Interviewer: What surface of the target does this antibody cover?

Designer: A mostly helical patch with a short connecting loop, where hydrophobic side chains lie among charged ones. The target is an HTH merR-type domain-containing protein from Lachnospiraceae, possibly just one domain of it.

Interviewer: The target sequence is: MKIKDVEKQVGISKANIRFYEEEGLIHPARNQENNYREYSESDVEQLREIKKLRLIGIPVQEIKDIYENRLRLYRKHYLTD

The starting antibody Fv is: VH: QVQLVQSGSELKKPGASVKVSCKASGYNVKLWYMHWVRQAPGQGLEWMGWIDMLSGEPTYADDFKGRFVFSLDTSVSTAYLQISSLKAEDTAVYYCARLGTGLLALYYWGQGTLVTVSS VL: DIVMTQSPLSLPVTPGEPASISCKSSQSWPKDLGLDNVLAWYLQKPGQSPQLLIYWASNRASGVPDRFSGSGSGTDFTLKISRVEAEDVGVYYCKQGLNNAAFGQGTKLEIK

Co-folded model of the target and the binder:
Amino acid sequence: MKIKDVEKQVGISKANIRFYEEEGLIHPARNQENNYREYSESDVEQLREIKKLRLIGIPVQEIKDIYENRLRLYRKHYLTD
Amino acid sequence: QVQLVQSGSELKKPGASVKVSCKASGYNVKLWYMHWVRQAPGQGLEWMGWIDMLSGEPTYADDFKGRFVFSLDTSVSTAYLQISSLKAEDTAVYYCARLGTGLLALYYWGQGTLVTVSS
Amino acid sequence: DIVMTQSPLSLPVTPGEPASISCKSSQSWPKDLGLDNVLAWYLQKPGQSPQLLIYWASNRASGVPDRFSGSGSGTDFTLKISRVEAEDVGVYYCKQGLNNAAFGQGTKLEIK
Repeated sequence: MKIKDVEKQVGISKANIRFYEEEGLIHPARNQENNYREYSESDVEQLREIKKLRLIGIPVQEIKDIYENRLRLYRKHYLTD
Repeated sequence: QVQLVQSGSELKKPGASVKVSCKASGYNVKLWYMHWVRQAPGQGLEWMGWIDMLSGEPTYADDFKGRFVFSLDTSVSTAYLQISSLKAEDTAVYYCARLGTGLLALYYWGQGTLVTVSS
Repeated sequence: DIVMTQSPLSLPVTPGEPASISCKSSQSWPKDLGLDNVLAWYLQKPGQSPQLLIYWASNRASGVPDRFSGSGSGTDFTLKISRVEAEDVGVYYCKQGLNNAAFGQGTKLEIK
């Protein structure tokens, strides 16, 4: 799936999708024939999750921390930090 | 390290406009929202909304949809609050604020900007 | 917008006595995301900017004395001060830490 189709399907601007890639939140493959980004179903689902978290006010930095430390923010009160 | 430094106090007449600045330092502003909070004299804190410093898209609390405009200039790491058609009831201290890392709570606060609207 | 309701709004306290402030939200955030306790308490001392006291309902911010404690989840939250000191004077606010939540009305703590 190309970035234009992803933008339409998830309702995230192309600029923001590229920024999320730059920040390491998604890792789309490159098409070997034309070198364009190709987004998997997994990439699309991750973008949907990012959008959901952004809509409730979670900053990009905090989303990065969630994905790097998976559930650390959600588990903080049950684990000693 | 993280600092939010606001512009100085303002004295305005009804019907004028004001633009308050909040300059951020010590972090990448595009990774965070900037929140705005109002406090009228002798009153409580009012959350006005935020601006997404990545996209420039503002979100306003219901009572602040209208004459209040959030904007940004990322080249100078600055958020702005503009208030048009000023009324006496806009007299307040205006704060910018940012979440603390991992806290999901407003940890960093500007010093506040007093806007006085008086005829 | 999420409405936060505090009680009491005025809290005169004798020094050395305990104090308790209640905060109730109009709705809860999803528990399955671990966000049903994203609640902060703030203190605004006279003439100062607000300062964070408690985050995630029960965690003290850096430098906050252990006489301050927070509890609760979902829609009902409590801030307790085990022994009030003169420096604790000010207005206490609660706020759900995510979008569209208003501050509570504030609780003015005074020494009587």

How should we read the results?

Designer: All structures and binding effects here are computed predictions, not measurements. HC and LC mark the antibody's heavy and light chains, and residues without a prefix are the target's. Numbering is sequential along each chain. Each step builds on the best design so far and is compared with it.

Interviewer: We begin with HC T101->S, in CDR-H3, where threonine only grazes E62 and D65.

Designer: Predicted binding is essentially unchanged. Serine grazes the same pair, so the missing methyl group probably contributes little. We keep the starting design.

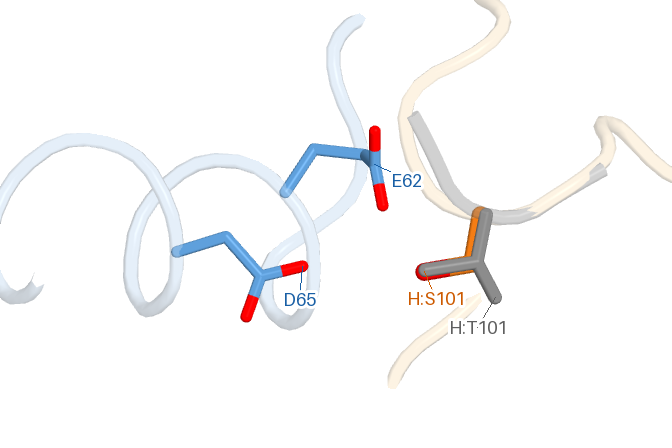
HC T101->S beside E62 and D65, with the old side chain gray, the new one orange and target residues blue. Only one of the repeated predictions is pictured each time, with dashes for its possible hydrogen bonds; the text follows the consensus of the predictions, so the two can differ.

Interviewer: What about HC L31->F/HC G102->Y? The leucine, in CDR-H1, rests against F19, E23, V60 and Q61, with backbone hydrogen bonds to the last two. The glycine's backbone bonds to E62.

Designer: That ranks lower and is dropped. Tyrosine adds contacts with E62 and D65, but the pose shifts. HC F31 loses the backbone bond to Q61, HC W32 leaves Q61, and HC Y33 leaves P59. The extra bulk may unseat CDR-H1, though either mutation could be responsible.

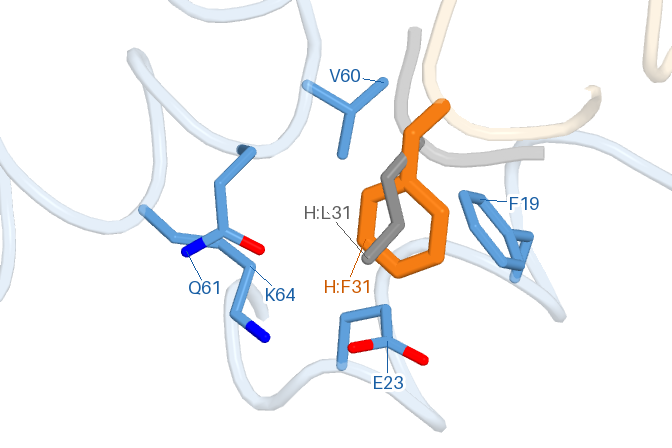
HC L31->F with F19, E23, V60, Q61 and K64.

Interviewer: Next is HC G100->K/LC L35->Y. The glycine lies at the fringe of E62, and the leucine, in CDR-L1, hardly reaches I56.

Designer: Predicted affinity rises sharply, and both mutations are carried forward. Tyrosine settles against I56, and LC L98 gains G57 and I58, while lysine still only brushes E62. The larger ring plausibly fills space beside the hydrophobic loop, but this step cannot divide the credit.

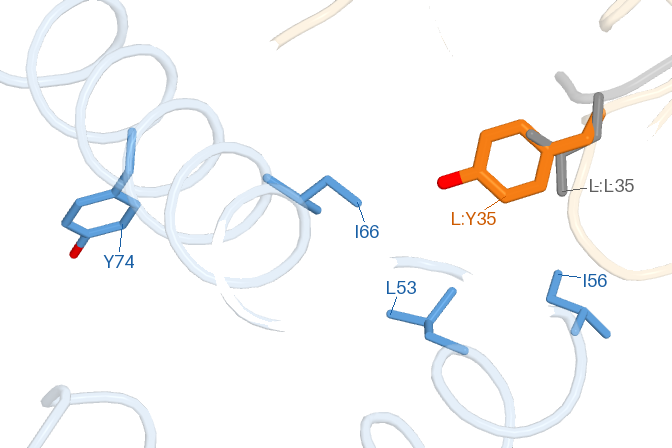
LC L35->Y with L53, I56, I66 and Y74.

Interviewer: And HC L31->F/LC Y35->L? The leucine has its contacts around F19 and V60, and the tyrosine lies against I56.

Designer: Computed binding goes down a long way, so neither stays. LC L35 merely skims I56 and I58, and HC L104 loses I58. HC F31 keeps both backbone bonds but no longer packs against Q61. Looser packing at either site could explain it.

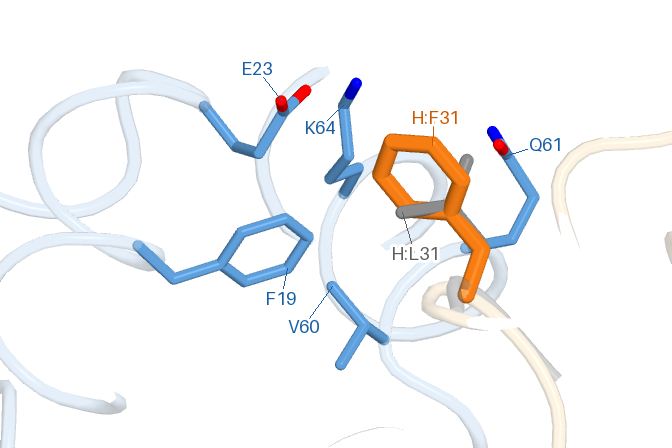
HC L31->F amid F19, E23, V60, Q61 and K64.

Interviewer: How does LC N99->L fare? This CDR-L3 asparagine sits against I56.

Designer: The predicted effect is negative, and asparagine stays. Leucine touches I56 too, and HC L54 picks up Y20, so the contacts don't explain the decline. A hydrophobic neighbor evidently doesn't guarantee that a greasier side chain helps.

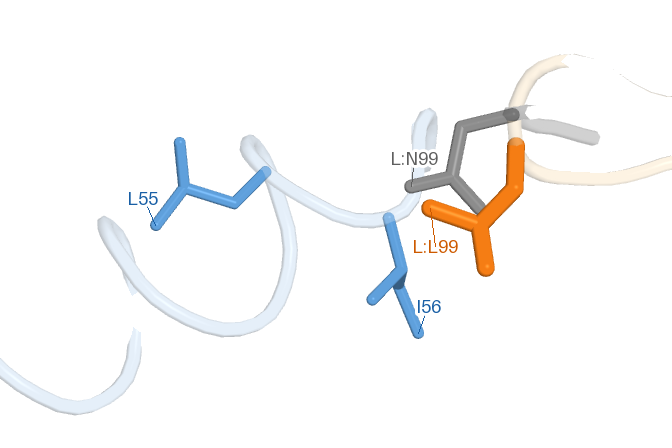
LC N99->L near L55 and I56.

Interviewer: Then comes HC L99->F/LC G34->P. The CDR-H3 leucine leans on P59, and the glycine has no lasting target contact.

Designer: This ranks higher and becomes the best design so far. Phenylalanine still meets P59, and the new proline stays off the target. LC D32 gains a salt bridge to K52, LC L98 reaches I56, and LC N99 bonds to the I56 backbone, though a little packing is lost elsewhere. Aromatic rings stack well on proline, and LC P34 may stiffen CDR-L1, so either could contribute.

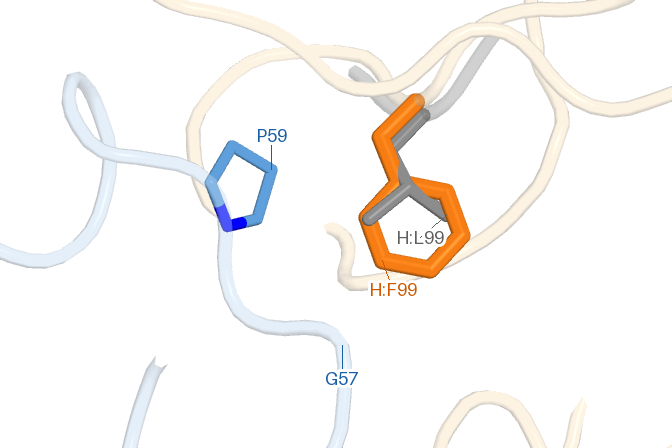
HC L99->F beside G57 and P59.

Interviewer: What happens with HC N28->R/HC F99->D? The asparagine has no stable partner on the target, and the phenylalanine covers P59.

Designer: Predicted affinity falls steeply, and the pair is discarded. Arginine forms a salt bridge with E23 but also approaches the positive K64. Aspartate scarcely touches P59, and LC Y35 trades I56 and I58 for I66. Placing a charge at a nonpolar contact is a likely cost, although it isn't isolated here.

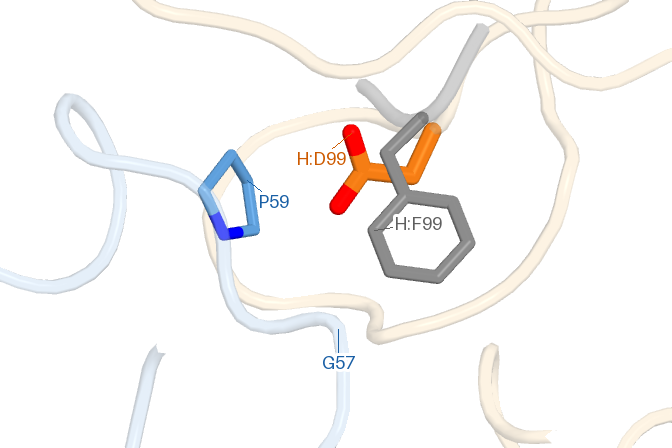
HC F99->D beside G57 and P59.

Interviewer: Take LC Y35->N alone. The tyrosine currently contacts both I56 and I58.

Designer: Predicted binding is greatly reduced, so tyrosine remains. Asparagine abandons both isoleucines for H77, where it packs and makes a backbone hydrogen bond. That apparently cannot replace a broad ring against hydrophobic side chains. As a lone mutation, it is direct evidence that this position matters in the predictions.

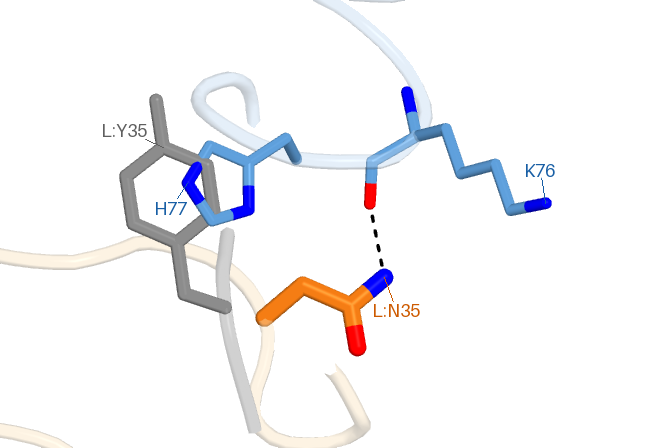
LC Y35->N with K76 and H77, the old binder overlaid on the new pose.

Interviewer: Now HC G102->F/LC L33->I. The glycine has its backbone bond to E62, and the leucine lies along K52.

Designer: The design ranks far lower and is set aside. Phenylalanine preserves the bond but adds no packing. Isoleucine moves to I56, which LC Y35 loses. The branched side chain may crowd out the tyrosine, or CDR-H3 may need glycine's flexibility.

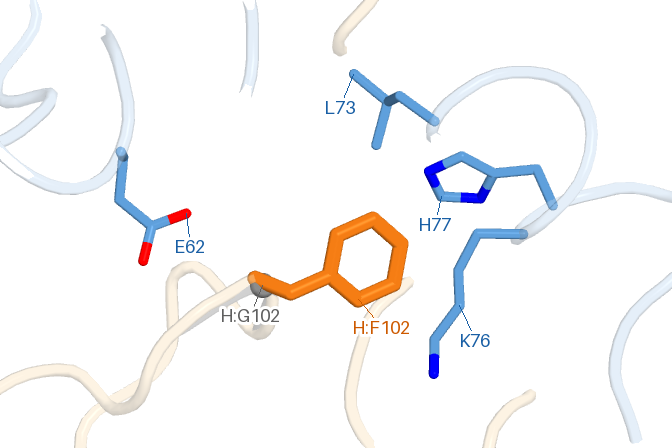
HC G102->F with E62, L73, K76 and H77, the old binder overlaid on the new pose.

Interviewer: What of HC F99->A/HC G102->A, replacing the ring on P59 and the glycine bonded to E62?

Designer: The predicted effect is strongly negative, so both are rejected. HC A102 retains the bond, but HC A99 has no consistent target contact, and LC Y35 slips off I56 and I58. Alanine is probably too short to cover P59, and losing glycine may add to the cost.

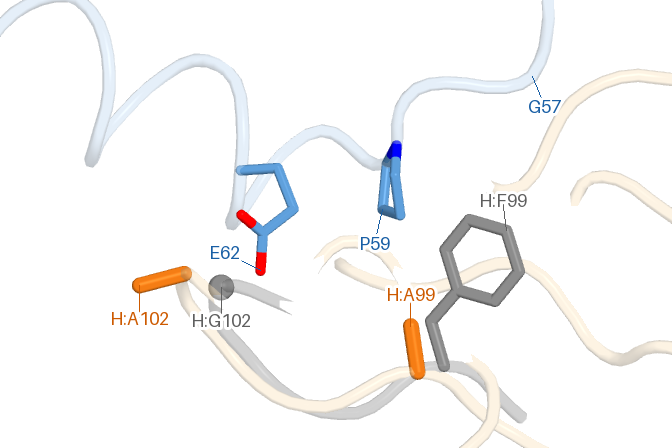
HC F99->A/HC G102->A with G57, P59 and E62.

Interviewer: Over in CDR-H2 we have HC L54->I, where leucine touches N16 and F19.

Designer: Computed binding goes up, and isoleucine is carried forward. It holds both contacts and adds A15, while HC D52 gains a hydrogen bond to N16 and LC L98 regains G57. That comes despite LC D32 and LC L33 letting go of K52. Branching closer to the backbone seems to fit this helix face better.

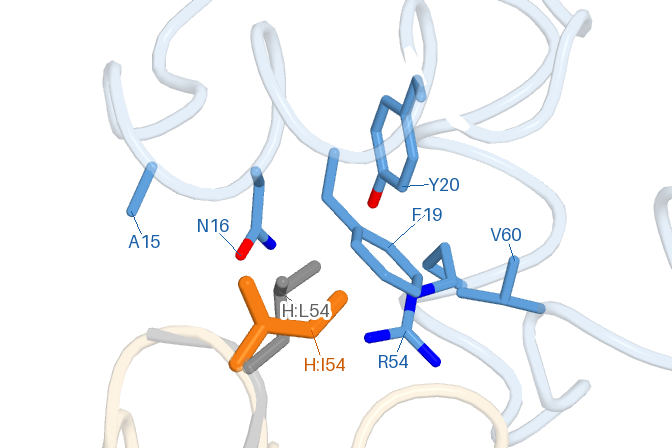
HC L54->I with A15, N16, F19, Y20, R54 and V60.

Interviewer: And HC L31->I/HC I54->S? The leucine contacts F19, E23 and V60, and the isoleucine spans A15, N16 and F19.

Designer: Predicted affinity falls substantially, and neither is kept. HC I31 retains the backbone bonds and reaches Q61 but loses F19. Serine keeps only F19, and the HC D52 bond to N16 disappears. Together they probably leave this helix too thinly covered.

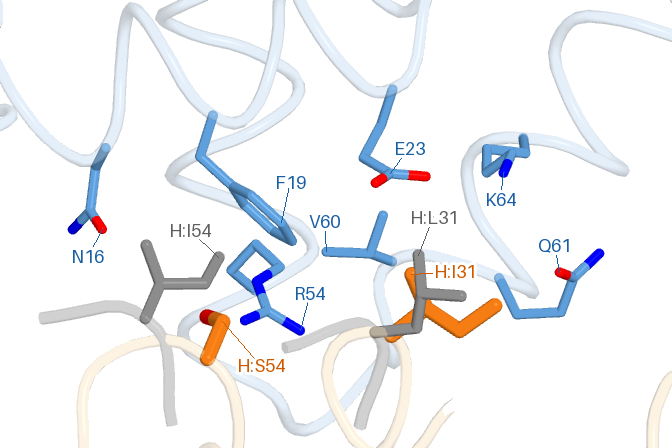
HC L31->I/HC I54->S with N16, F19, E23, R54, V60, Q61 and K64.

Interviewer: What does HC N28->D do? The asparagine is now just within reach of F19.

Designer: It ranks about level, so asparagine stays. Aspartate brings a negative charge near E23 with no clear penalty, perhaps because water screens charges at the rim.

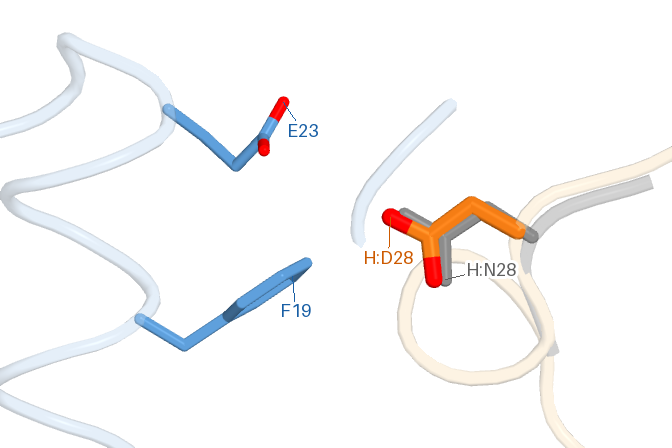
HC N28->D near F19 and E23.

Interviewer: Consider HC K30->N/LC L33->F. The lysine rests on F19, and the leucine now on I56.

Designer: Predicted binding is reduced, and we pass over the pair. Asparagine still meets F19, and phenylalanine touches I58 as well as I56, while LC L98 loses G57. The ring might disturb its neighbors, but these contacts offer no clear explanation.

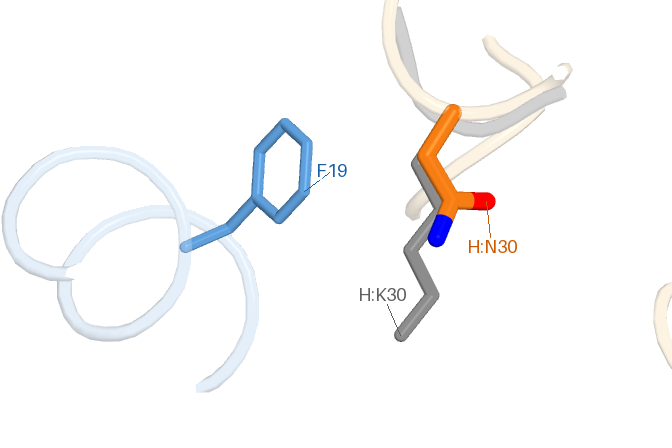
HC K30->N beside F19.

Interviewer: How about HC I54->L/LC Y35->L? The isoleucine covers A15, N16 and F19, and the tyrosine sits against I58.

Designer: That ranks lower, so neither reversion is adopted. HC L54 gives up A15, HC D52 loses its bond to N16, and LC L35 only grazes I58 and I66. New contacts from HC W32 to E62 and HC Y33 to R54 apparently don't compensate. This fits the earlier preferences at both positions.

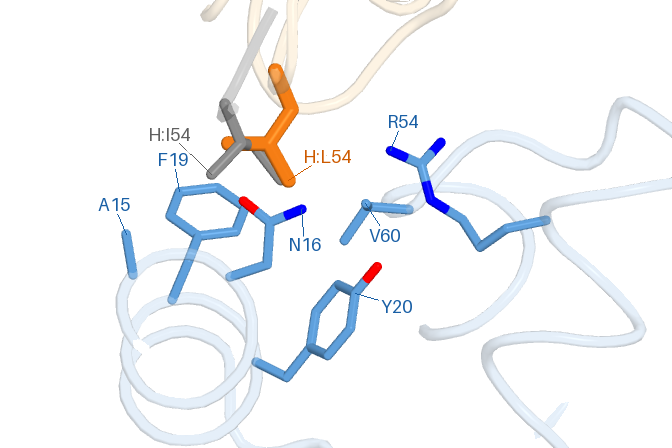
HC I54->L with A15, N16, F19, Y20, R54 and V60.

Interviewer: Which design comes out best overall?

Designer: The one carrying HC L54->I/HC L99->F/HC G100->K/LC G34->P/LC L35->Y. It ranks far higher than the start, and its interface is predicted with confidence.

Its sequence is: VH: QVQLVQSGSELKKPGASVKVSCKASGYNVKLWYMHWVRQAPGQGLEWMGWIDMISGEPTYADDFKGRFVFSLDTSVSTAYLQISSLKAEDTAVYYCARFKTGLLALYYWGQGTLVTVSS VL: DIVMTQSPLSLPVTPGEPASISCKSSQSWPKDLPYDNVLAWYLQKPGQSPQLLIYWASNRASGVPDRFSGSGSGTDFTLKISRVEAEDVGVYYCKQGLNNAAFGQGTKLEIK

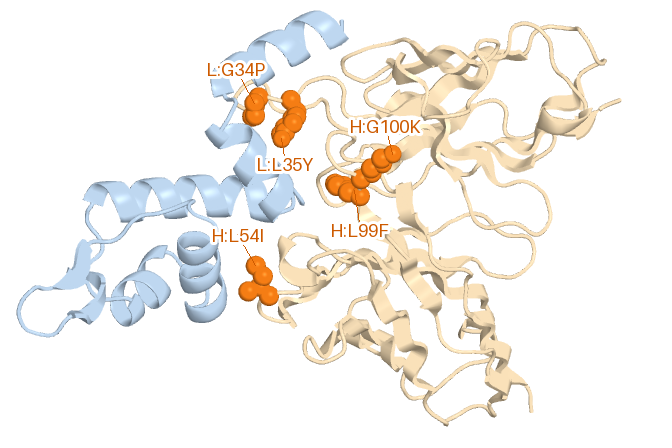
The whole final complex, with the target pale blue, the binder pale orange and side chains that differ from the start as orange spheres.

Interviewer: So what does this target want from a binder?

Designer: The predictions favor close, largely nonpolar coverage of two areas. One runs from I56 to P59, with tyrosine at LC 35, phenylalanine at HC 99, and support from HC Y33, HC W50, LC W29 and LC L98. The other surrounds F19, with isoleucine at HC 54 and leucine at HC 31. Single mutations back the choices at LC 35 and HC 54, and asparagine over leucine at LC 99. The other preferences rest on paired mutations.

Polar anchors complete the modelled interface: HC D52 pairs with R54 and N16, and backbone bonds join HC L31 to V60 and Q61, HC G102 to E62, and LC N99 to I56.

The predictions argue against small or polar replacements at LC 35, HC 54 and HC 99. Every design that replaces HC L31 or HC G102 also ranks lower, though always with a second mutation. At the rim, HC S101 and HC D28 make little difference, and an extra salt bridge or hydrogen bond does not appear to make up for lost packing in the center.